The starting design is a nanobody against a HEAT repeat domain-containing protein from Micromonospora.

Target: MRRHDPQAKEDGFHLLLPHAADHIDELIAEFAHERHDHGLRCWLLELIGEARSPQALPVLTEQLHSGDESLRSGAAKGLEQLDIKQARQELWKARASGLID

Starting nanobody: QVQLVESGGGSVQAGGSLRLSCAASGYTGSFADMGWFRQAPGKEREGVAALDTRDGTTYYADSVKGRFTVSLDNAKNTVYLQMNSLKPEDTALYYCAATLAGGPLSIDEDDFFYWGQGTQVTVSA

Structure prediction before any mutation:
Amino acid sequence: MRRHDPQAKEDGFHLLLPHAADHIDELIAEFAHERHDHGLRCWLLELIGEARSPQALPVLTEQLHSGDESLRSGAAKGLEQLDIKQARQELWKARASGLID
Amino acid sequence: QVQLVESGGGSVQAGGSLRLSCAASGYTGSFADMGWFRQAPGKEREGVAALDTRDGTTYYADSVKGRFTVSLDNAKNTVYLQMNSLKPEDTALYYCAATLAGGPLSIDEDDFFYWGQGTQVTVSA
């Protein structure tokens, strides 16, 4: 059983956060196809942001445009944590257009 | 960065067939959904077909069911639209669309984040 499995309990998520970068491809894939469980989607997006991986830039950028406030907020936090030029540019554009505060 | 490029549009007589392709690039992962939309002159853009890239589930507009088939080449992030038994009312600019992560599969354009430039399909009587 993989420890960063999206079904892991909240306490298990906190124990898995330091390992998110090791599994970034898998986390992105699970987020992409988890269509129904809102809480799990938010936890997966948080882990994706914690990985601080440039691979996450496209999915974090897309979620800035989500109709869901929690996913938009998680995406903005993830882009701030990534803190590369392209992530800062996406945050700036989203703020300039009023998409996020 | 992410780009969608359509091809395969053209002119055909009613009853004919065309196959559209949409190649996705600029993303190393897989898209969650890929789909096709169309816009006829003077009308709003409407969903035609969509596909879940993980399990192959498809969704079709009622107006194209049985005539159009959406499919995916998993290895290439390329989606196809096989259009058979074409009618003059199928004349439109056809757009490919994609999203990296989303909710339930739909043909609602608001659920798609990436869009191609479109390829023209013209069906003469």
């Amino acid at each position: 059983m993989r420890r960063h499995d999206p079904q892991a309990k909240e306490d298990g998520f906190h124990l898995l956060l330091p390992h998110a970068a090791d599994h970034i491809d898998e986390l992105i894939a699970e987020f992409a196809h988890e269509r129904h469980d809102h809480g799990l989607r938010c936890w997966l997006l948080e882990l994706i942001g914690e990985a601080r991986s440039p691979q996450a830039l496209p999915v974090l950028t897309e979620q800035l445009h989500s109709g869901d406030e929690s996913l938009r907020s998680g995406a903005a936090k993830g882009l701030e944590q990534l803190d590369i030029k392209q992530a800062r540019q996406e945050l700036w554009k989203a703020r300039a257009s009023g998409l996020i505060d | 960065q992410v780009q969608l490029v359509e091809s395969g549009g053209g002119s055909v007589q009613a009853g004919g067939s065309l196959r559209l392709s949409c190649a996705a690039s600029g993303y190393t992962g897989s898209f969650a959904d890929m789909g096709w939309f169309r816009q006829a002159p003077g009308k709003e853009r409407e969903g035609v077909a969509a596909l879940d890239t993980r399990d192959g589930t498809t969704y079709y507009a009622d107006s194209v069911k049985g005539r159009f088939t959406v499919s995916l080449d998993n290895a290439k992030n390329t989606v196809y639209l096989q259009m058979n038994s074409l009618k003059p009312e199928d004349t439109a600019l056809y757009y490919c669309a994609a999203t990296l992560a989303g909710g339930p599969l739909s043909i609602d354009e608001d659920d798609f984040f990436y869009w191609g430039q479109g390829t023209q399909v013209t069906v003469s009587a």

Numbering runs sequentially along each chain, without an antibody scheme. All structures and binding changes here come from a computational model, and none is measured.

The binder sits against a largely helical surface. Its Asp33 (CDR1) and Asp52 (CDR2) form salt bridges with Arg35 in a target loop, which also hydrogen-bonds to the binder's backbone at Ala32 and Gly103. CDR3 gathers around target Glu62, using Thr99, Leu100, Ala101 and Phe113, while binder Tyr27 rests on target Pro58.

The first round makes Asp33Asn/Leu100Glu, which is predicted to fall far short of the starting design. The model cannot place this variant reliably. Asp33 loses the charge that paired with target Arg35, and position 100 brings an acid to target Pro58, Val59 and Glu62. Either change could be costly.

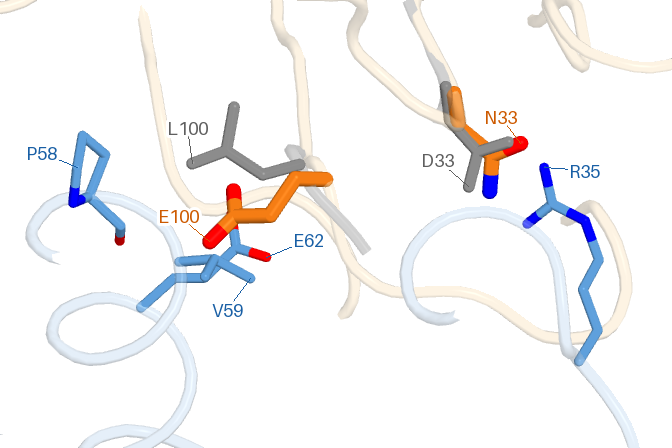
Asp33Asn/Leu100Glu laid onto the earlier pose by target Arg35, Pro58, Val59 and Glu62, with old side chains gray, new ones orange and target residues blue. These views use one predicted model apiece and draw its polar contacts as dashes; only those that persist from model to model count as bonds in the text.

Carrying Gly102Tyr/Leu105Phe, the binder is expected to bind far worse than the running best, still the starting design. No dependable pose emerges. Both CDR3 residues only grazed the target near Arg35, and there may be no room for aromatic rings there.

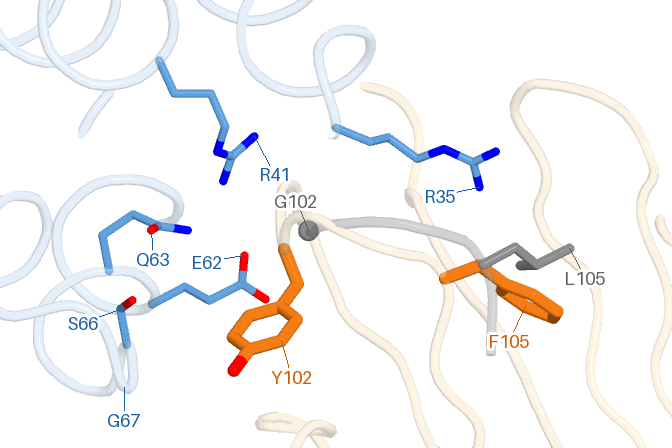
Gly102Tyr/Leu105Phe near target Arg35, Arg41, Glu62 and Gln63.

On this prediction, Asp52Asn leaves binding about the same, and it is not kept. The salt bridge to target Arg35 dwindles to a faint contact, suggesting that this charge is dispensable while binder Asp33 remains.

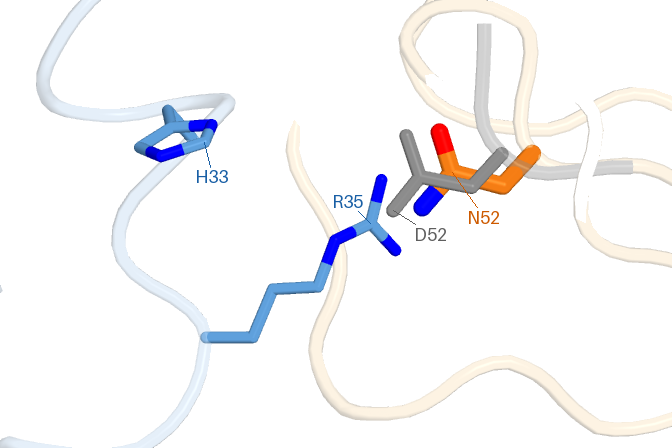
Asp52Asn beside target His33 and Arg35.

Versus the running best, Leu100Asp/Ala101Phe is probably much the weaker binder. Its placement is uncertain. An acid again replaces the leucine beside target Glu62, while a large ring replaces the alanine nestled against target Phe31 and Ala32. Repulsion and crowding are both plausible.

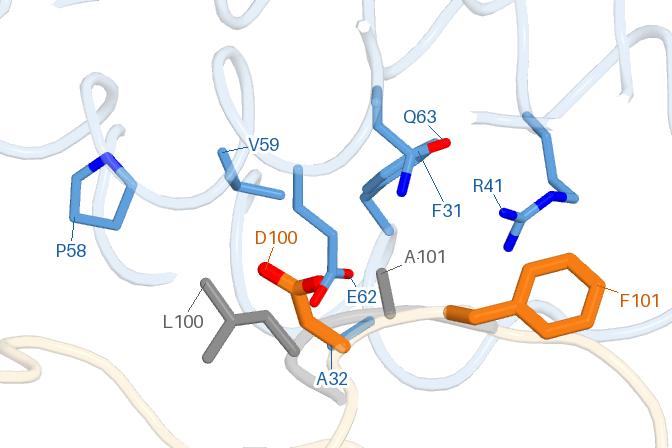
Leu100Asp/Ala101Phe laid onto the earlier pose by target Phe31, Ala32, Val59 and Glu62.

With Tyr27Ile/Ala32Leu, affinity probably sinks far below the running best. The model settles on no trustworthy arrangement. Binder Tyr27 covered target Pro58, and binder Ala32 lay against the target's own Ala32, where leucine may be too large.

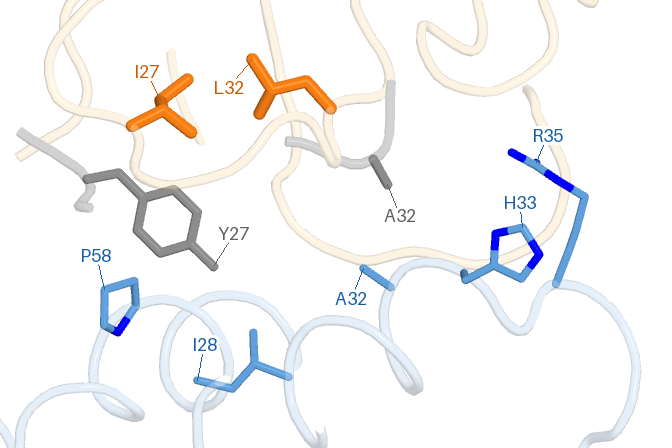
Tyr27Ile/Ala32Leu near target Ile28, Ala32, Arg35 and Pro58.

The next round makes Gly29Tyr, which is predicted to outperform the running best by a wide margin. This CDR1 glycine had no lasting contact. Tyrosine lies against target Asp25, Ile28 and Gln55 and hydrogen-bonds to Asp25 and Gln55. A ring with a polar tip suits this mixed surface and appears to extend the interface. The variant becomes the running best.

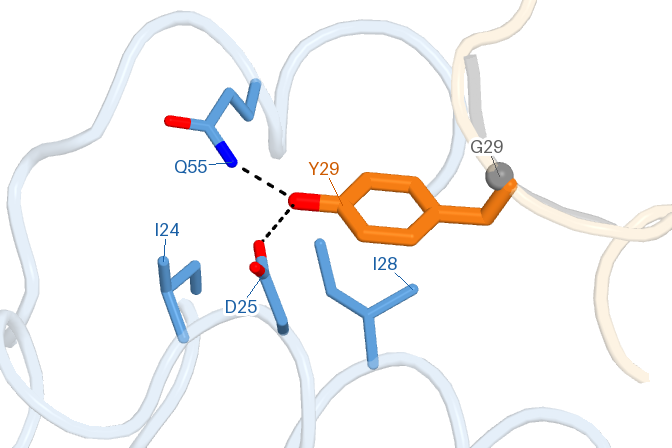
Gly29Tyr among target Ile24, Asp25, Ile28 and Gln55.

Carrying Tyr29Glu/Gly102Ala, the binder is modelled as binding far worse. Glu29 still reaches target Ile28, but loses the tyrosine's hydrogen bonds and puts negative charge beside target Asp25. Ala102 gains contacts with target Ala32, His33, Arg35 and Arg41, while binder Ala32 and Ala101 lose backbone hydrogen bonds. Repulsion is a likely contributor, though it is not isolated.

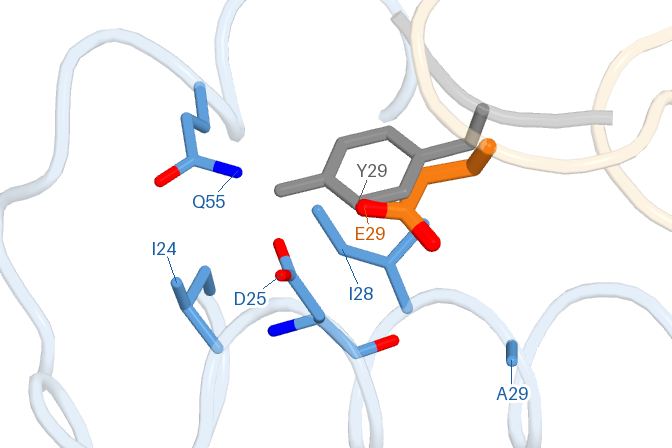
Tyr29Glu beside target Asp25, Ile28 and Gln55.

Leu100Val is predicted to make little difference and is set aside. Valine touches target Val59 in place of Pro58 and keeps the backbone hydrogen bond to Glu62, while binder Val2 picks up Pro58. A smaller hydrophobic side chain seems sufficient.

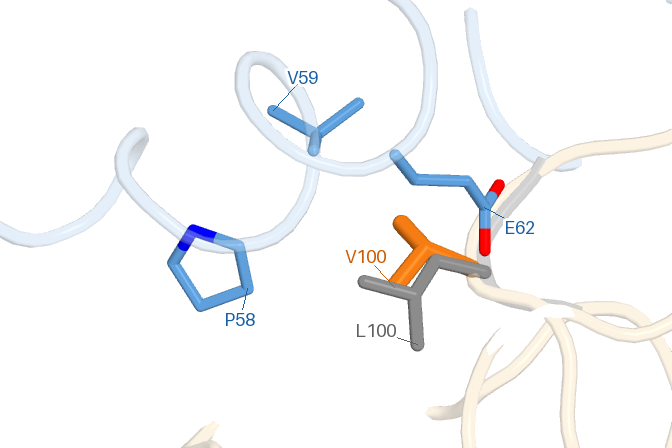
Leu100Val beside target Pro58, Val59 and Glu62.

Versus the running best, Thr99Ser/Leu100Val is probably the stronger binder, and both substitutions are kept. Ser99 preserves the hydrogen bond to target Glu62, and Val100 meets Pro58, Val59 and Glu62. Binder Ala101 shifts from target Phe31 and Ala32 toward Arg41, Glu62 and Gln63. Since valine alone was neutral, the gain seems to need serine, perhaps because it lets the loop resettle.

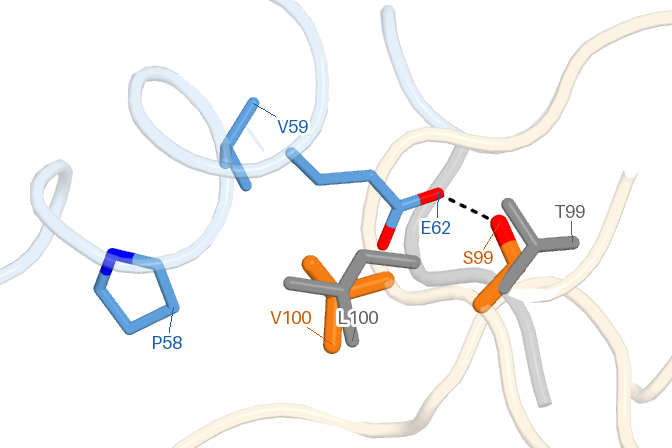
Thr99Ser/Leu100Val beside target Pro58, Val59 and Glu62.

With Ser30Leu, affinity probably drops far below the running best. This CDR1 serine had no stable contact, and leucine merely brushes target His33. The contacts do not explain the loss.

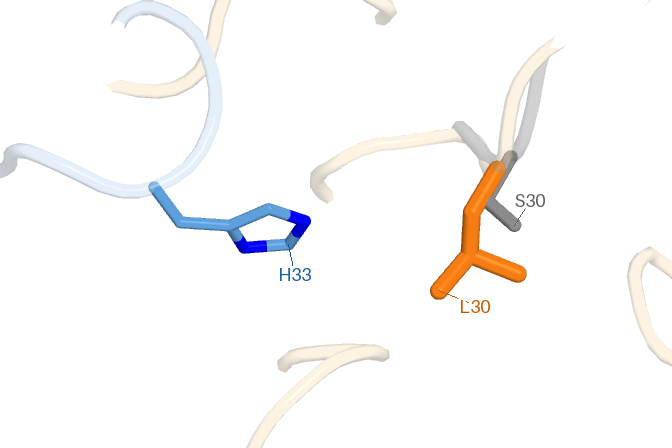
Ser30Leu near target His33.

The following round makes Ala32Trp/Arg54His, which is predicted to underperform the running best severely. No reliable pose results. Tryptophan adds bulk against target Ala32. Histidine replaces a CDR2 arginine that bonded to the backbone of target Ala29, paired with Glu30 and leaned on His33; it is shorter and mostly uncharged.

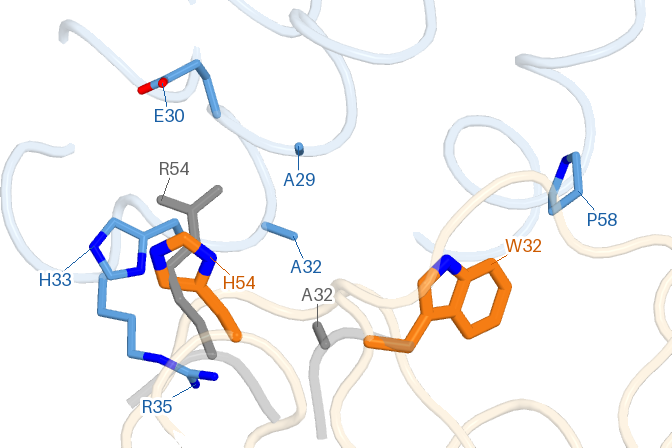
Ala32Trp/Arg54His near target Ala29, Glu30, Ala32 and His33.

Carrying Met34Leu/Asp111Asn, the binder is expected to bind better, and this becomes the running best. Position 34 in CDR1 has no steady target contact before or after, and Asn111 in CDR3 only skims target Glu62. Removing a negative charge near that acid may help, as may altered internal packing, but the contacts settle neither.

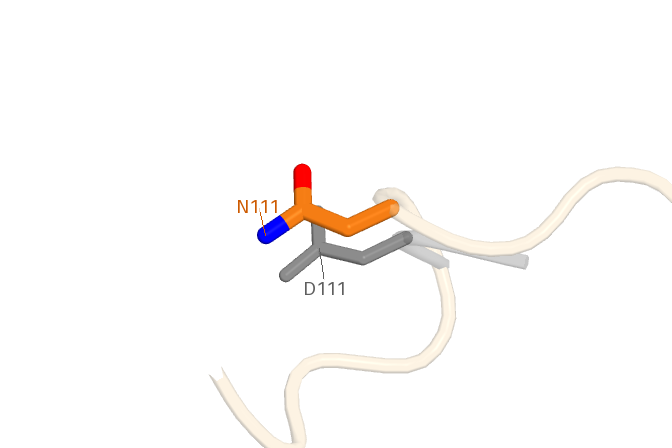
Asp111Asn, with no target residue close enough to draw.

On this prediction, Tyr27Gly/Pro104Glu makes binding weaker. Gly27 gives up target Pro58, and binder Tyr29 moves toward that proline, leaving target Asp25 and Ile28. Glu104, like the proline it replaces, hardly meets target Arg35. Greater flexibility in either loop could be responsible.

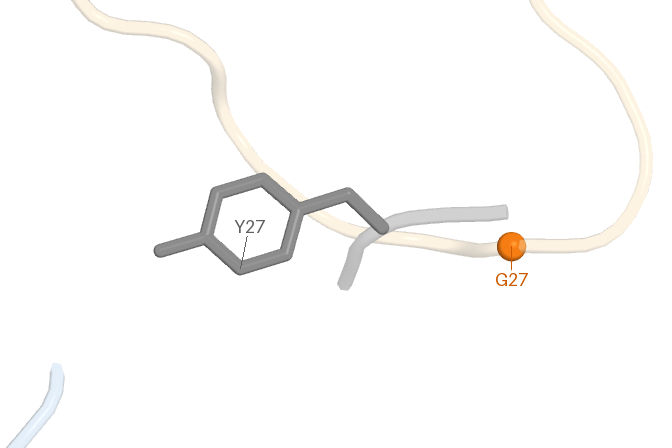
Tyr27Gly, with the old binder laid onto the new pose and no target residue close enough to draw.

Versus the running best, Tyr29Ser/Gly102Met is probably a far weaker binder. Serine is too short to keep the tyrosine's hold on target Asp25, Ile28 and Gln55. Met102 engages target Glu62, but binder Ala32 and Asp52 lose hydrogen bonds to target Arg35 and His33, respectively. Both substitutions may contribute.

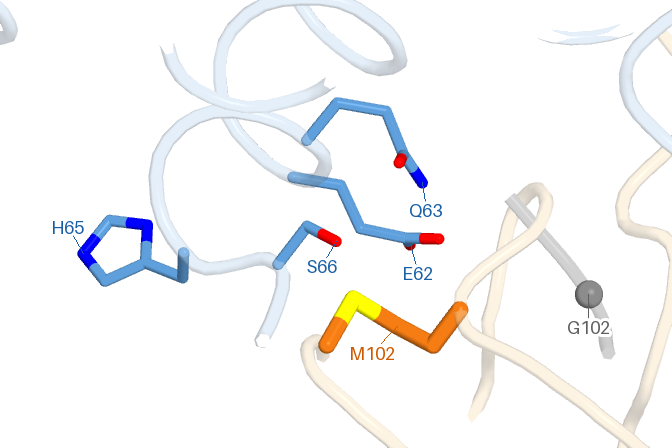
Gly102Met near target Glu62, Gln63, His65 and Ser66, with the old binder laid onto the new pose.

With Tyr27Lys/Ser99Asn, affinity probably stays level with the running best, and neither substitution is kept. Lys27 leaves target Pro58, Asn99 loses the hydrogen bond to target Glu62, and binder Tyr29 slips off target Asp25 and Ile28. The contacts do not explain this tolerance, which cautions against treating any of them as essential.

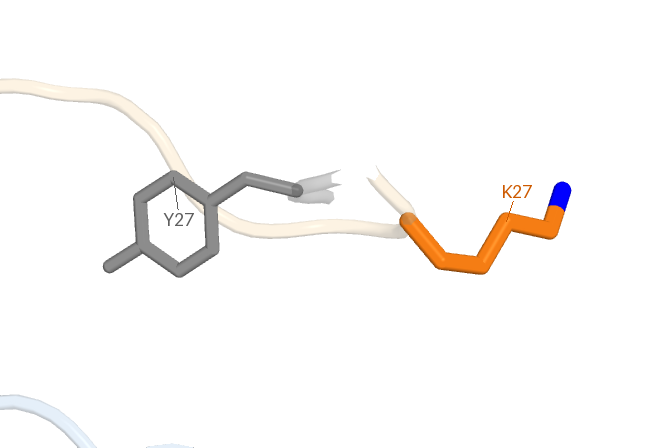
Tyr27Lys, with the old binder laid onto the new pose and no target residue close enough to draw.

Another round makes Ala32Trp/Phe113His, which is predicted to trail the running best by a long way. The model finds no convincing placement. Tryptophan again enlarges position 32, while the more polar histidine replaces a ring lying across target Thr61, Glu62 and His65. Their effects cannot be separated.

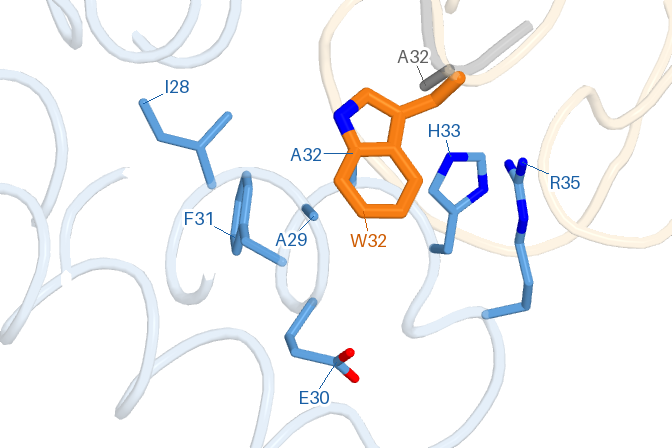
Ala32Trp laid onto the earlier pose by target Ile28, Ala32, His33 and Arg35.

Carrying Ala32Tyr, the binder is modelled as binding far worse. The ring reaches target Ile28, Ala29 and Ala32, but the backbone hydrogen bond to target Arg35 disappears and binder Tyr29 loses target Asp25 and Ile28. This lone substitution suggests that bulk here displaces CDR1, consistent with the leucine and tryptophan variants.

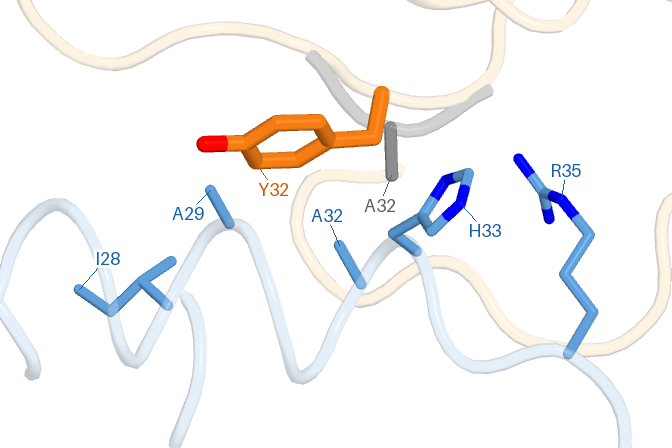
Ala32Tyr against target Ile28, Ala29, Ala32 and Arg35.

Tyr27Met/Asp52Leu is predicted to make binding much weaker. Met27 scarcely reaches target Pro58. Leu52 still touches target Arg35 but loses the salt bridge and a hydrogen bond to target His33, and binder Ala32 lets go of the target. Since asparagine was tolerated at 52 earlier, polarity may matter more than charge, though Met27 could share the blame.

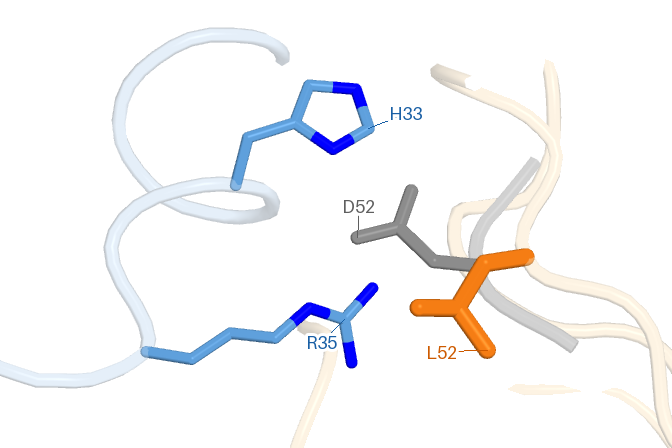
Asp52Leu beside target His33 and Arg35.

The best design overall carries Gly29Tyr/Met34Leu/Thr99Ser/Leu100Val/Asp111Asn. It is predicted to bind far better than the start, with a confidently modelled interface.

Final nanobody: QVQLVESGGGSVQAGGSLRLSCAASGYTYSFADLGWFRQAPGKEREGVAALDTRDGTTYYADSVKGRFTVSLDNAKNTVYLQMNSLKPEDTALYYCAASVAGGPLSIDEDNFFYWGQGTQVTVSA

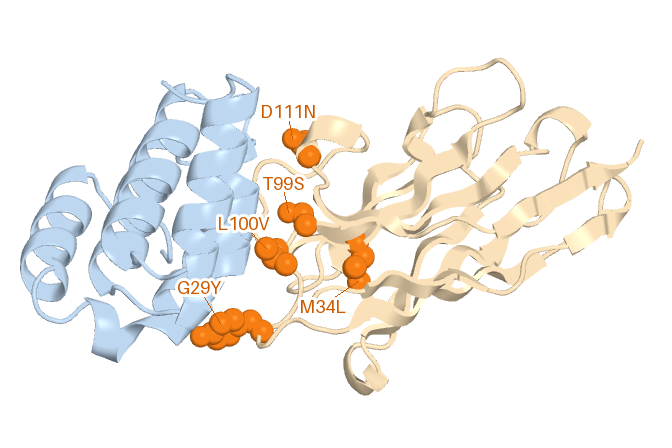
The final complex, with the target pale blue, the binder pale orange and side chains that differ from the start as orange spheres.

The predictions favor a binder that spans the target's Asp25, Ile28 and Gln55 patch, the Arg35 loop and the helix bearing Glu62. Tyrosine at binder position 29 gives the clearest gain, offering both packing and hydrogen bonds. Near target Arg35, they favor a small residue at binder position 32 and a polar one at 52. Binder Asp33 and Arg54 complement target Arg35 and Glu30, although neither was changed alone.

Around target Glu62, the favored binder has serine at 99, a modest hydrophobic residue at 100, alanine and glycine at 101 and 102, and phenylalanine at 113. Leu34 and Asn111 are supported as a pair, and position 27 can tolerate change.

The predictions argue most directly against bulk at binder position 32 and leucine at 30. Acids at 29 or 100, where they face target acids, and larger residues at 101 or 102 also look unfavorable, though that evidence comes only from paired substitutions.